Antibody substitutions against a DUF4440 domain-containing protein

The target was a DUF4440 domain-containing protein from Candidatus Pelagibacterales: MSILEKLNKAIMEKDGAAAGELVHDDYKMFSHLKGEYVHMGKAGMVEAVSKGMMSPAKYRILFENDEIGFDHAYVTYQDGNTEALMCCWKFKDGKIIEVETGATKIPK

The starting antibody Fv, numbered sequentially along each chain, was: VH: EVQLQQSGAELVKPGASVKLSCTSSGFTINSPLSQWVKQRPEEGLEWIGRIVLERGITKYDPKFQGKATITVDTSSNTAYLQLNSLTSEDTALYYCTRWISNKDTNRLYWGQGTLVTVSA VL: DIQMTQSPASLSASVGETVTITCRASGNVGNDLSWFQQKQGKSPQLLVYSTSFLADGVPSRFSGSGSGTQYSLKINSLQPEDFGTYYCQHDYLGLRTFGGGTKLEIK

This is the structural model for those sequences.
Amino acid sequence: MSILEKLNKAIMEKDGAAAGELVHDDYKMFSHLKGEYVHMGKAGMVEAVSKGMMSPAKYRILFENDEIGFDHAYVTYQDGNTEALMCCWKFKDGKIIEVETGATKIPK
Amino acid sequence: EVQLQQSGAELVKPGASVKLSCTSSGFTINSPLSQWVKQRPEEGLEWIGRIVLERGITKYDPKFQGKATITVDTSSNTAYLQLNSLTSEDTALYYCTRWISNKDTNRLYWGQGTLVTVSA
Amino acid sequence: DIQMTQSPASLSASVGETVTITCRASGNVGNDLSWFQQKQGKSPQLLVYSTSFLADGVPSRFSGSGSGTQYSLKINSLQPEDFGTYYCQHDYLGLRTFGGGTKLEIK
Repeated sequence: MSILEKLNKAIMEKDGAAAGELVHDDYKMFSHLKGEYVHMGKAGMVEAVSKGMMSPAKYRILFENDEIGFDHAYVTYQDGNTEALMCCWKFKDGKIIEVETGATKIPK
Repeated sequence: EVQLQQSGAELVKPGASVKLSCTSSGFTINSPLSQWVKQRPEEGLEWIGRIVLERGITKYDPKFQGKATITVDTSSNTAYLQLNSLTSEDTALYYCTRWISNKDTNRLYWGQGTLVTVSA
Repeated sequence: DIQMTQSPASLSASVGETVTITCRASGNVGNDLSWFQQKQGKSPQLLVYSTSFLADGVPSRFSGSGSGTQYSLKINSLQPEDFGTYYCQHDYLGLRTFGGGTKLEIK
């Protein structure tokens, strides 16, 4: 399984520990919506996975190699809102070090 | 230990400009976010703006566009706030912040504040 | 511009009590809501980000909640070091606005 496939599996299973093993200690998330890196680093990401805060559907990998990956999912959050989420992932030393996110809100 | 050291107090005349500095130590320059916050005497907090360090992307509260300019010098690990066309409304304590997230830390650090006094 | 209205403006409580501070936004802030504590003569400190995530070193007696336009900070079993002024702040779309603050005083 690729690193992005392993990550999606960890998210679906709410396995924060498994997600944490895939993620570099210096992990950052850049939000296109905010135009900035969000405050949720590796520890916050692990916690969000463990708490089941994201429910991906129709997950697909658009491209992935050893340096970079692109995927898409419809992600529903705990408040019931859904986004069409496209992510660009960067890898370092076989781990996820950065993601850039672009999202389209799906009306209820 | 992570520390943010801000430049000393400023006494300035109306119409002048001032440039405040905020130098960080105890961590790498890969801090993703540097912000500035204003607090007038006995009042609440006002967000001025921020810079995304690695990308150089700025954003300001609309009230501070044209008033404030945020820059960074990564070689000296220093962020700057320039305030233009000073008036008495600009008399305040100005804080810098840096968000640090790594394997050991996920926290927002604050400087000690720099007092700017605008008087005739 | 999204305005933030905090209530109450001031609050007196005893050590050991549980208190709740609320923040109402004039528009949906998408759970991009943080809470700060400022003790007299000190710099502010982040307590909660993204509605419910505790910043490093913040005791678990603090909790944040809410969605849409209504958010709360709850402090269980108040300690002497918890007295000070609390501010909410949204960071929706990367713009930030602080609430007016809530002064928490010992009874």

All structures and effects on binding were computed rather than measured, and may be mistaken.

1. The first trial changed L to T at position H:33, R to M at H:55, S to Q at H:101 and R to Y at L:96 (H: and L: mark the antibody's heavy and light chains; target residues carry no prefix). The result was a large predicted loss against the template, the best design so far. No reliable pose emerged. H:R55 had formed salt bridges with E98 and E100, and L:R96 with E36, so removing these positive charges plausibly contributed, although no substitution was isolated.

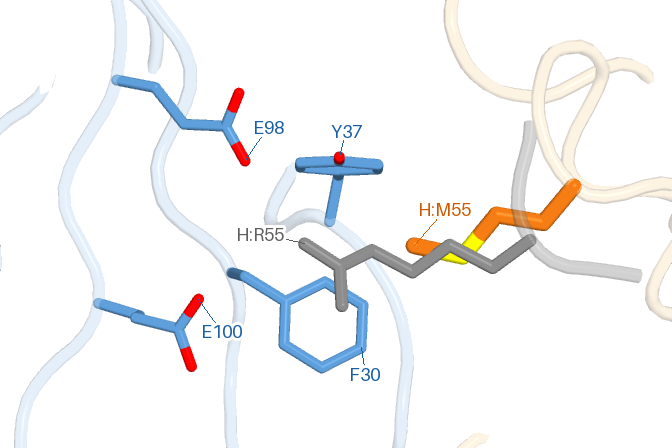
R to M at position H:55, with the old side chain gray, the new one orange and target residues F30, Y37, E98 and E100 blue. Dashes in these pictures mark polar contacts in a single prediction; the text follows the consensus of the predictions, so the two can differ.

2. Changing P to N at position H:32 in CDR-H1, with V to D at H:52 and L to R at H:53 in CDR-H2, was predicted to boost binding. H:N32 lay against Y37 as the proline had. H:D52 kept the valine's contact with E36 and added a hydrogen bond to the Y37 backbone, which a valine side chain cannot make. Position H:53 had no consistent partner before or after. The new bond may have helped, and all three substitutions entered the template.

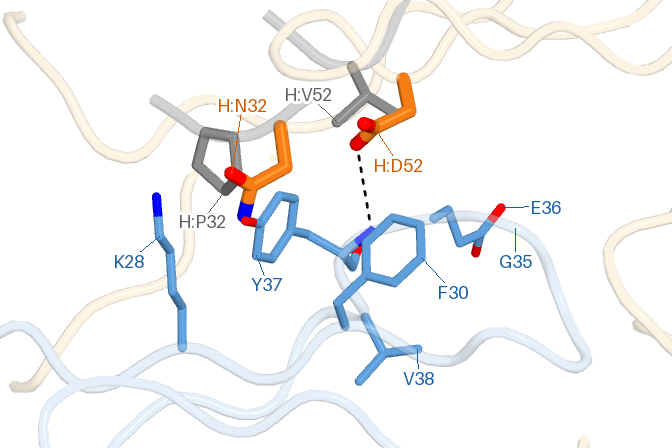
V to D at position H:52 and P to N at H:32, near target F30, E36 and Y37.

3. A single substitution in CDR-L3, D to L at position L:91, brought a large predicted loss. The aspartate had formed a salt bridge with K34, and the variant could not be placed with confidence. Pairing with that lysine apparently outweighed any repulsion from nearby E36.

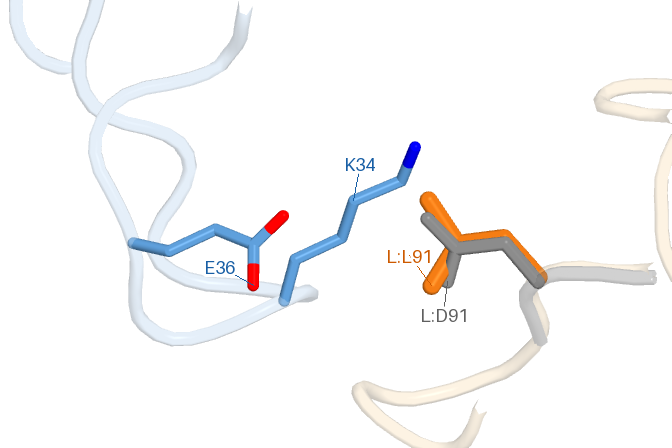
D to L at position L:91, with target K34 and E36.

4. This trial combined E to W at position H:54, S to T at H:101, N to H at H:102 and Y to L at framework position L:49, for a predicted loss. H:W54 still touched K28 and Y37 but could not keep the salt bridge to K28. H:T101 rested against G41 without the serine's hydrogen bond to its backbone. H:H102 remained peripheral, while L:L49 met H39. Trading polar bonds for simple packing may have been the cost.

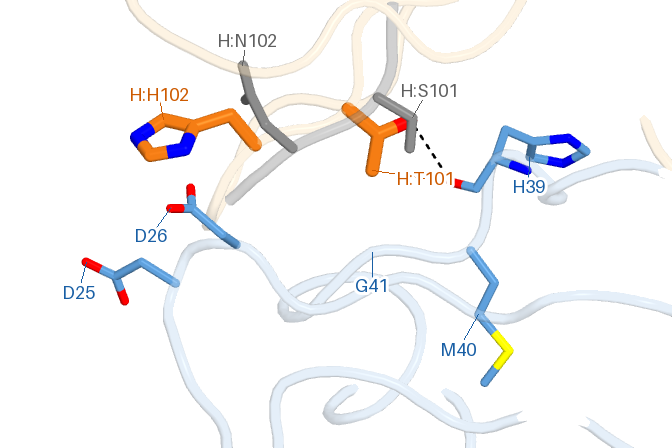
S to T at position H:101 and N to H at H:102, near target D25, D26, H39 and G41.

5. On its own, R to S at position H:55 in CDR-H2 was predicted to diminish binding greatly. The arginine had lain against F30 and Y37, hydrogen-bonded to Y37 and paired with E98 and E100. Serine kept none of this, and H:R50 and H:D52 also lost contacts. The site seemed to need a long, positive side chain that could cross the aromatic rings and reach the acids.

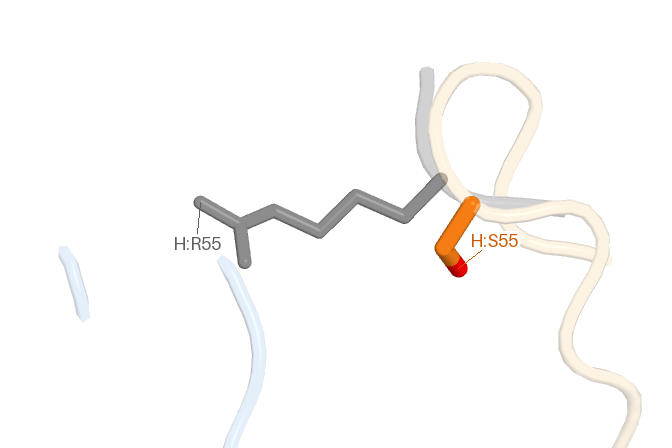
R to S at position H:55.

6. A change of T to I at position H:105 in CDR-H3 gave a predicted gain and was carried forward. The threonine had made no lasting target contact, and the more hydrophobic isoleucine only grazed A43, so the contacts did not explain the gain.

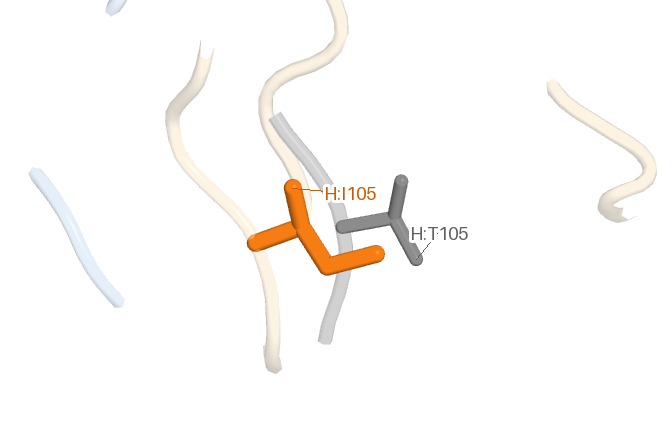
T to I at position H:105.

7. Together, N to T at position H:30, S to M at H:34 and R to K at H:50 produced a predicted loss. The first two, in CDR-H1, did not engage the target. In CDR-H2, H:K50 kept the salt bridge with E36 and the bond to the K34 backbone, but lost the bond to G35 and the packing against E36. H:D52 also lost its hold on E36 and Y37, while gaining contact with F30. No single substitution could be blamed.

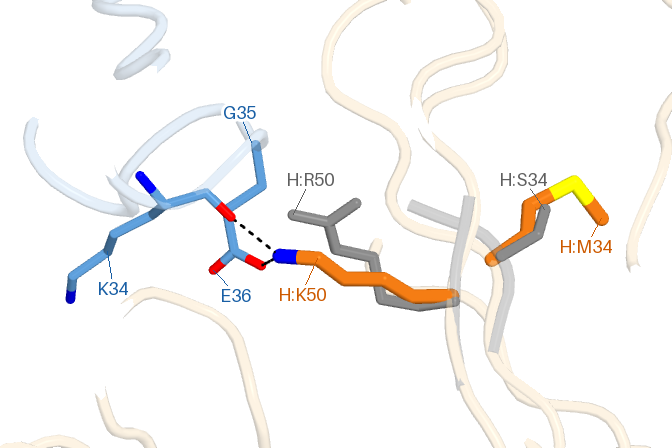
R to K at position H:50 and S to M at H:34, with target K34, G35 and E36.

8. Next came L to N at position H:33, R to N at H:55 and D to Q at L:32, a set predicted to diminish binding sharply. H:N33 gained hydrogen bonds to E36 and the Y37 backbone, but H:N55 lost all of the arginine's contacts. In CDR-L1, L:Q32 held K34 by a hydrogen bond and packing in place of a salt bridge. Neutral amides apparently could not make up for the lost charge pairs.

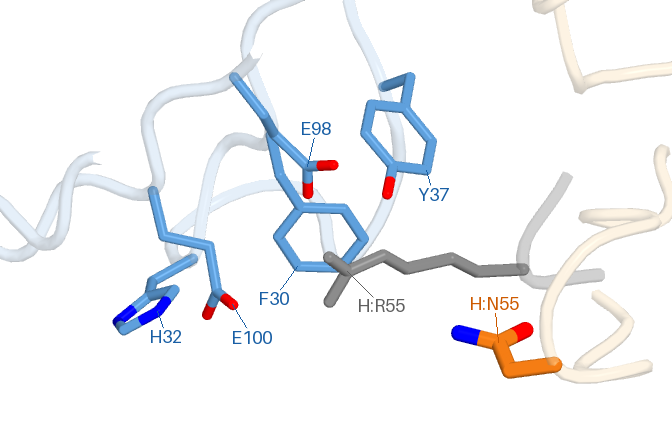
R to N at position H:55, near target F30, Y37, E98 and E100.

9. Substituting L to D at position H:33, R to N at H:55, S to Y at H:101 and D to V at L:91 led to a large predicted loss. The complex had no dependable model. The trial removed H:R55 and L:D91, each already costly to replace alone. It may also have put an acid beside E36 and crowded the spot where the small H:S101 had met H39 and G41.

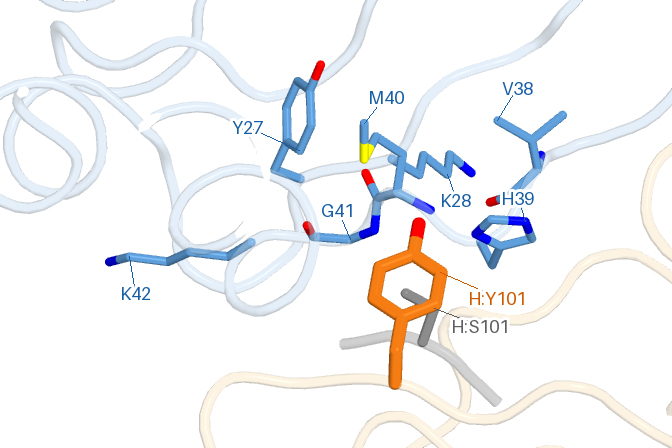
S to Y at position H:101, near target H39, M40 and G41.

10. This trial combined I to S at position H:29, S to M at H:34, R to K at H:50 and L to I at L:95, for a predicted gain, and all four joined the template. Only H:K50 engaged the target, keeping the E36 salt bridge and this time both backbone bonds, to K34 and G35. Elsewhere, H:N32 gained contact with Y37, H:I57 with G35 and H:K59 with the backbone of target L33, while H:S101 lost its bond to G41. Trial 7 shared two of these substitutions, so the opposite outcomes traced to H:29, H:30 or L:95, perhaps through loop shape.

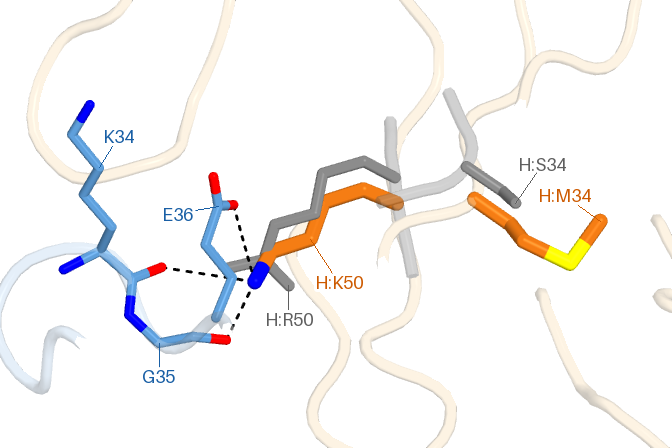
R to K at position H:50 and S to M at H:34, with target K34, G35 and E36.

11. Changing W to G at position H:99, F to V at L:53 and L to P at L:93 was predicted to diminish binding. Glycine gave up the CDR-H3 tryptophan's contact with H39, and valine lost those of the CDR-L2 phenylalanine with E47, K51 and M53. L:P93 still met target L33. The antibody shifted on the target, plausibly because two broad aromatic supports were gone.

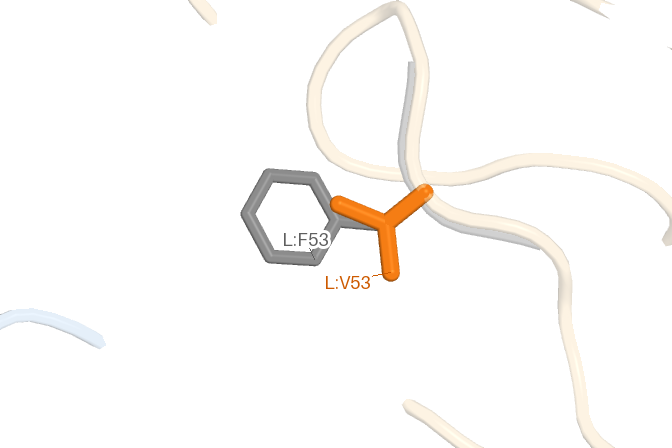
F to V at position L:53.

12. With L to V at position H:33, D to F at H:52 and G to D at L:30, the predicted loss was large. H:L33 and H:D52 had both rested against E36, whereas L:G30 had only brushed D79. A phenylalanine side chain could not have kept the aspartate's bond to the Y37 backbone, but the pose was too uncertain to establish a cause.

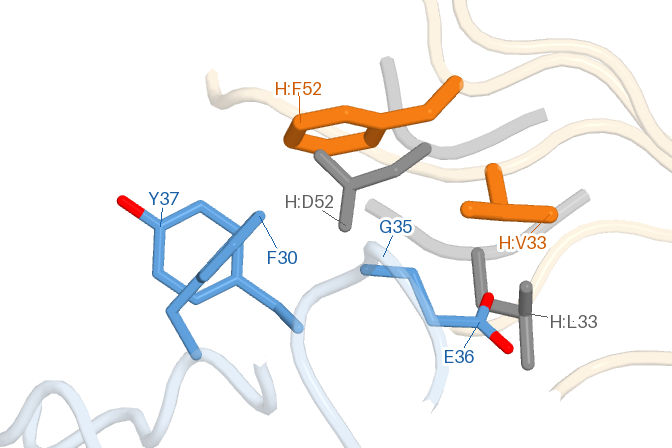
D to F at position H:52 and L to V at H:33, with target F30, G35, E36 and Y37.

13. The combination of D to Y at position H:52, R to E at H:55 and F to N at L:53 was predicted to diminish binding severely. No trustworthy pose was found. Glutamate at H:55 would be expected to repel the arginine's former partners, E98 and E100. The other substitutions removed the group bonded to the Y37 backbone and the ring lying against E47, K51 and M53.

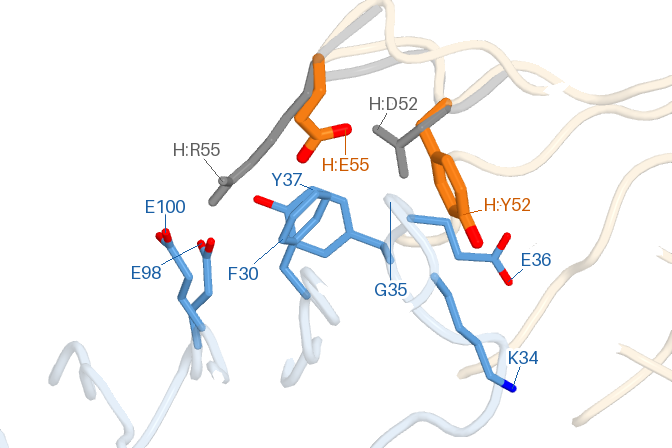
R to E at position H:55 and D to Y at H:52, near target E36, Y37, E98 and E100.

14. In CDR-H3, I to K at position H:100 alone caused a large predicted loss. Neither side chain held a stable target contact, yet the pose moved, and the backbone bonds from H:K50 to G35 and from H:D52 to Y37 disappeared. The isoleucine may have supported the loop in a way that a charged lysine could not.

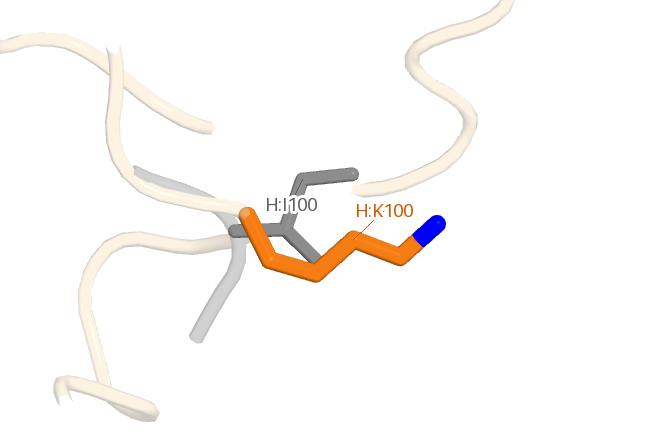
I to K at position H:100.

15. Three substitutions, I to P at position H:57, K to E at H:103 and F to W at L:53, added up to a large predicted loss. H:P57 kept contact with G35 but lost F30. H:E103 still touched D25 and K42, now bringing a negative charge close to the aspartate. L:W53 retained K51 and M53 but lost E47. Repulsion and reduced packing could both have contributed.

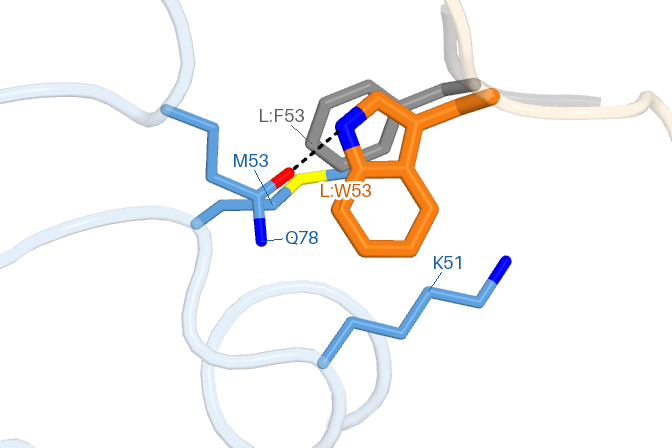
F to W at position L:53, with target K51, M53 and Q78.

16. In CDR-H1, N to L at position H:32 was predicted to diminish binding greatly. Leucine lost the contact with Y37, and both the H:D52 bond to that residue's backbone and the H:R55 packing against it went too. Since proline and asparagine had each fitted here, leucine's greater bulk was a plausible cause.

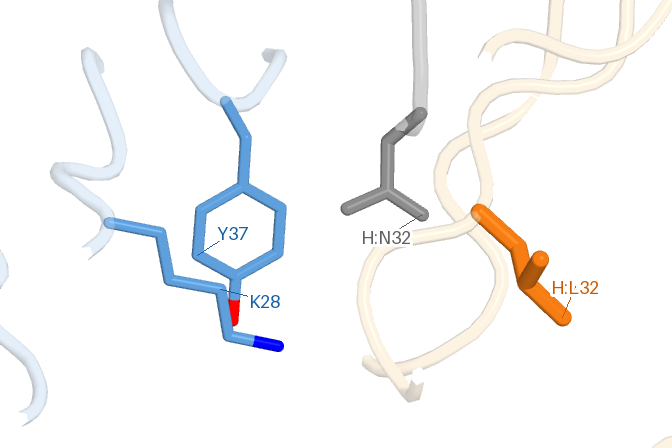
N to L at position H:32, with target K28 and Y37.

17. Changing N to R at position H:106 in CDR-H3 resulted in a large predicted loss. The asparagine had lightly touched H39 and M40, and the arginine found no regular partner. The antibody moved, losing its bonds to the G35 and Y37 backbones as in trial 14, which suggested that a long, charged side chain fitted poorly here.

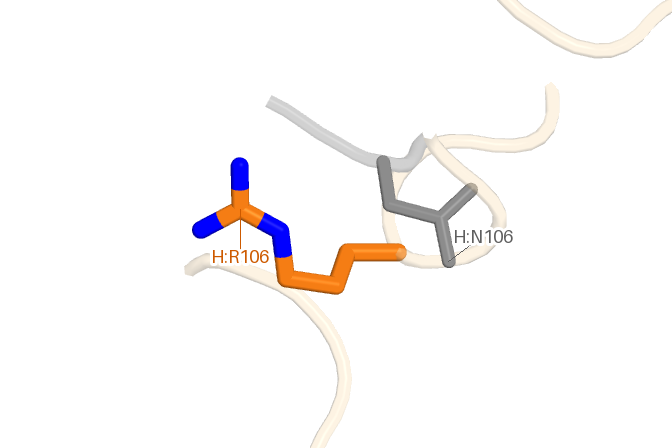
N to R at position H:106.

The best design came from trial 10, included the substitutions of trials 2 and 6, and showed a large predicted gain over the start, with a moderately confident interface: VH: EVQLQQSGAELVKPGASVKLSCTSSGFTSNSNLMQWVKQRPEEGLEWIGKIDRERGITKYDPKFQGKATITVDTSSNTAYLQLNSLTSEDTALYYCTRWISNKDINRLYWGQGTLVTVSA VL: DIQMTQSPASLSASVGETVTITCRASGNVGNDLSWFQQKQGKSPQLLVYSTSFLADGVPSRFSGSGSGTQYSLKINSLQPEDFGTYYCQHDYLGIRTFGGGTKLEIK

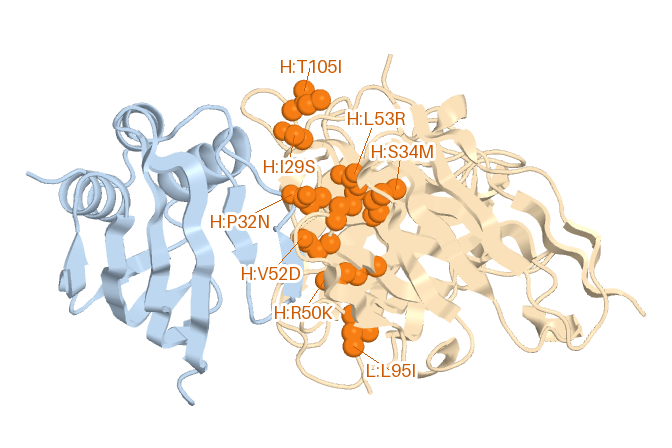
The final complex, with the target pale blue, the antibody pale orange and the side chains that differ from the start as orange spheres.

Overall, the predictions favored a binder that matched the target's charges. The clearest cases, each tested alone, were arginine at H:55, reaching across F30 and Y37 to E98 and E100, and aspartate at L:91, facing K34. The best design also paired L:D32 with K34, H:E54 with K28, and both H:K50 and L:R96 with E36. Either arginine or lysine could serve at H:50.

The favored designs also hydrogen-bonded to the target backbone at K34, G35 and Y37, through H:50 and an aspartate at H:52, and kept a compact residue at H:32. They retained aromatic packing from H:W99 against H39 and from L:F53 against E47, K51 and M53, although those two were changed only in combinations. The predictions argued against removing salt bridges, placing acids beside the target's acids, adding bulk at H:32 or possibly H:52, and introducing long, positive side chains at H:100 or H:106, even though those two positions made little direct contact.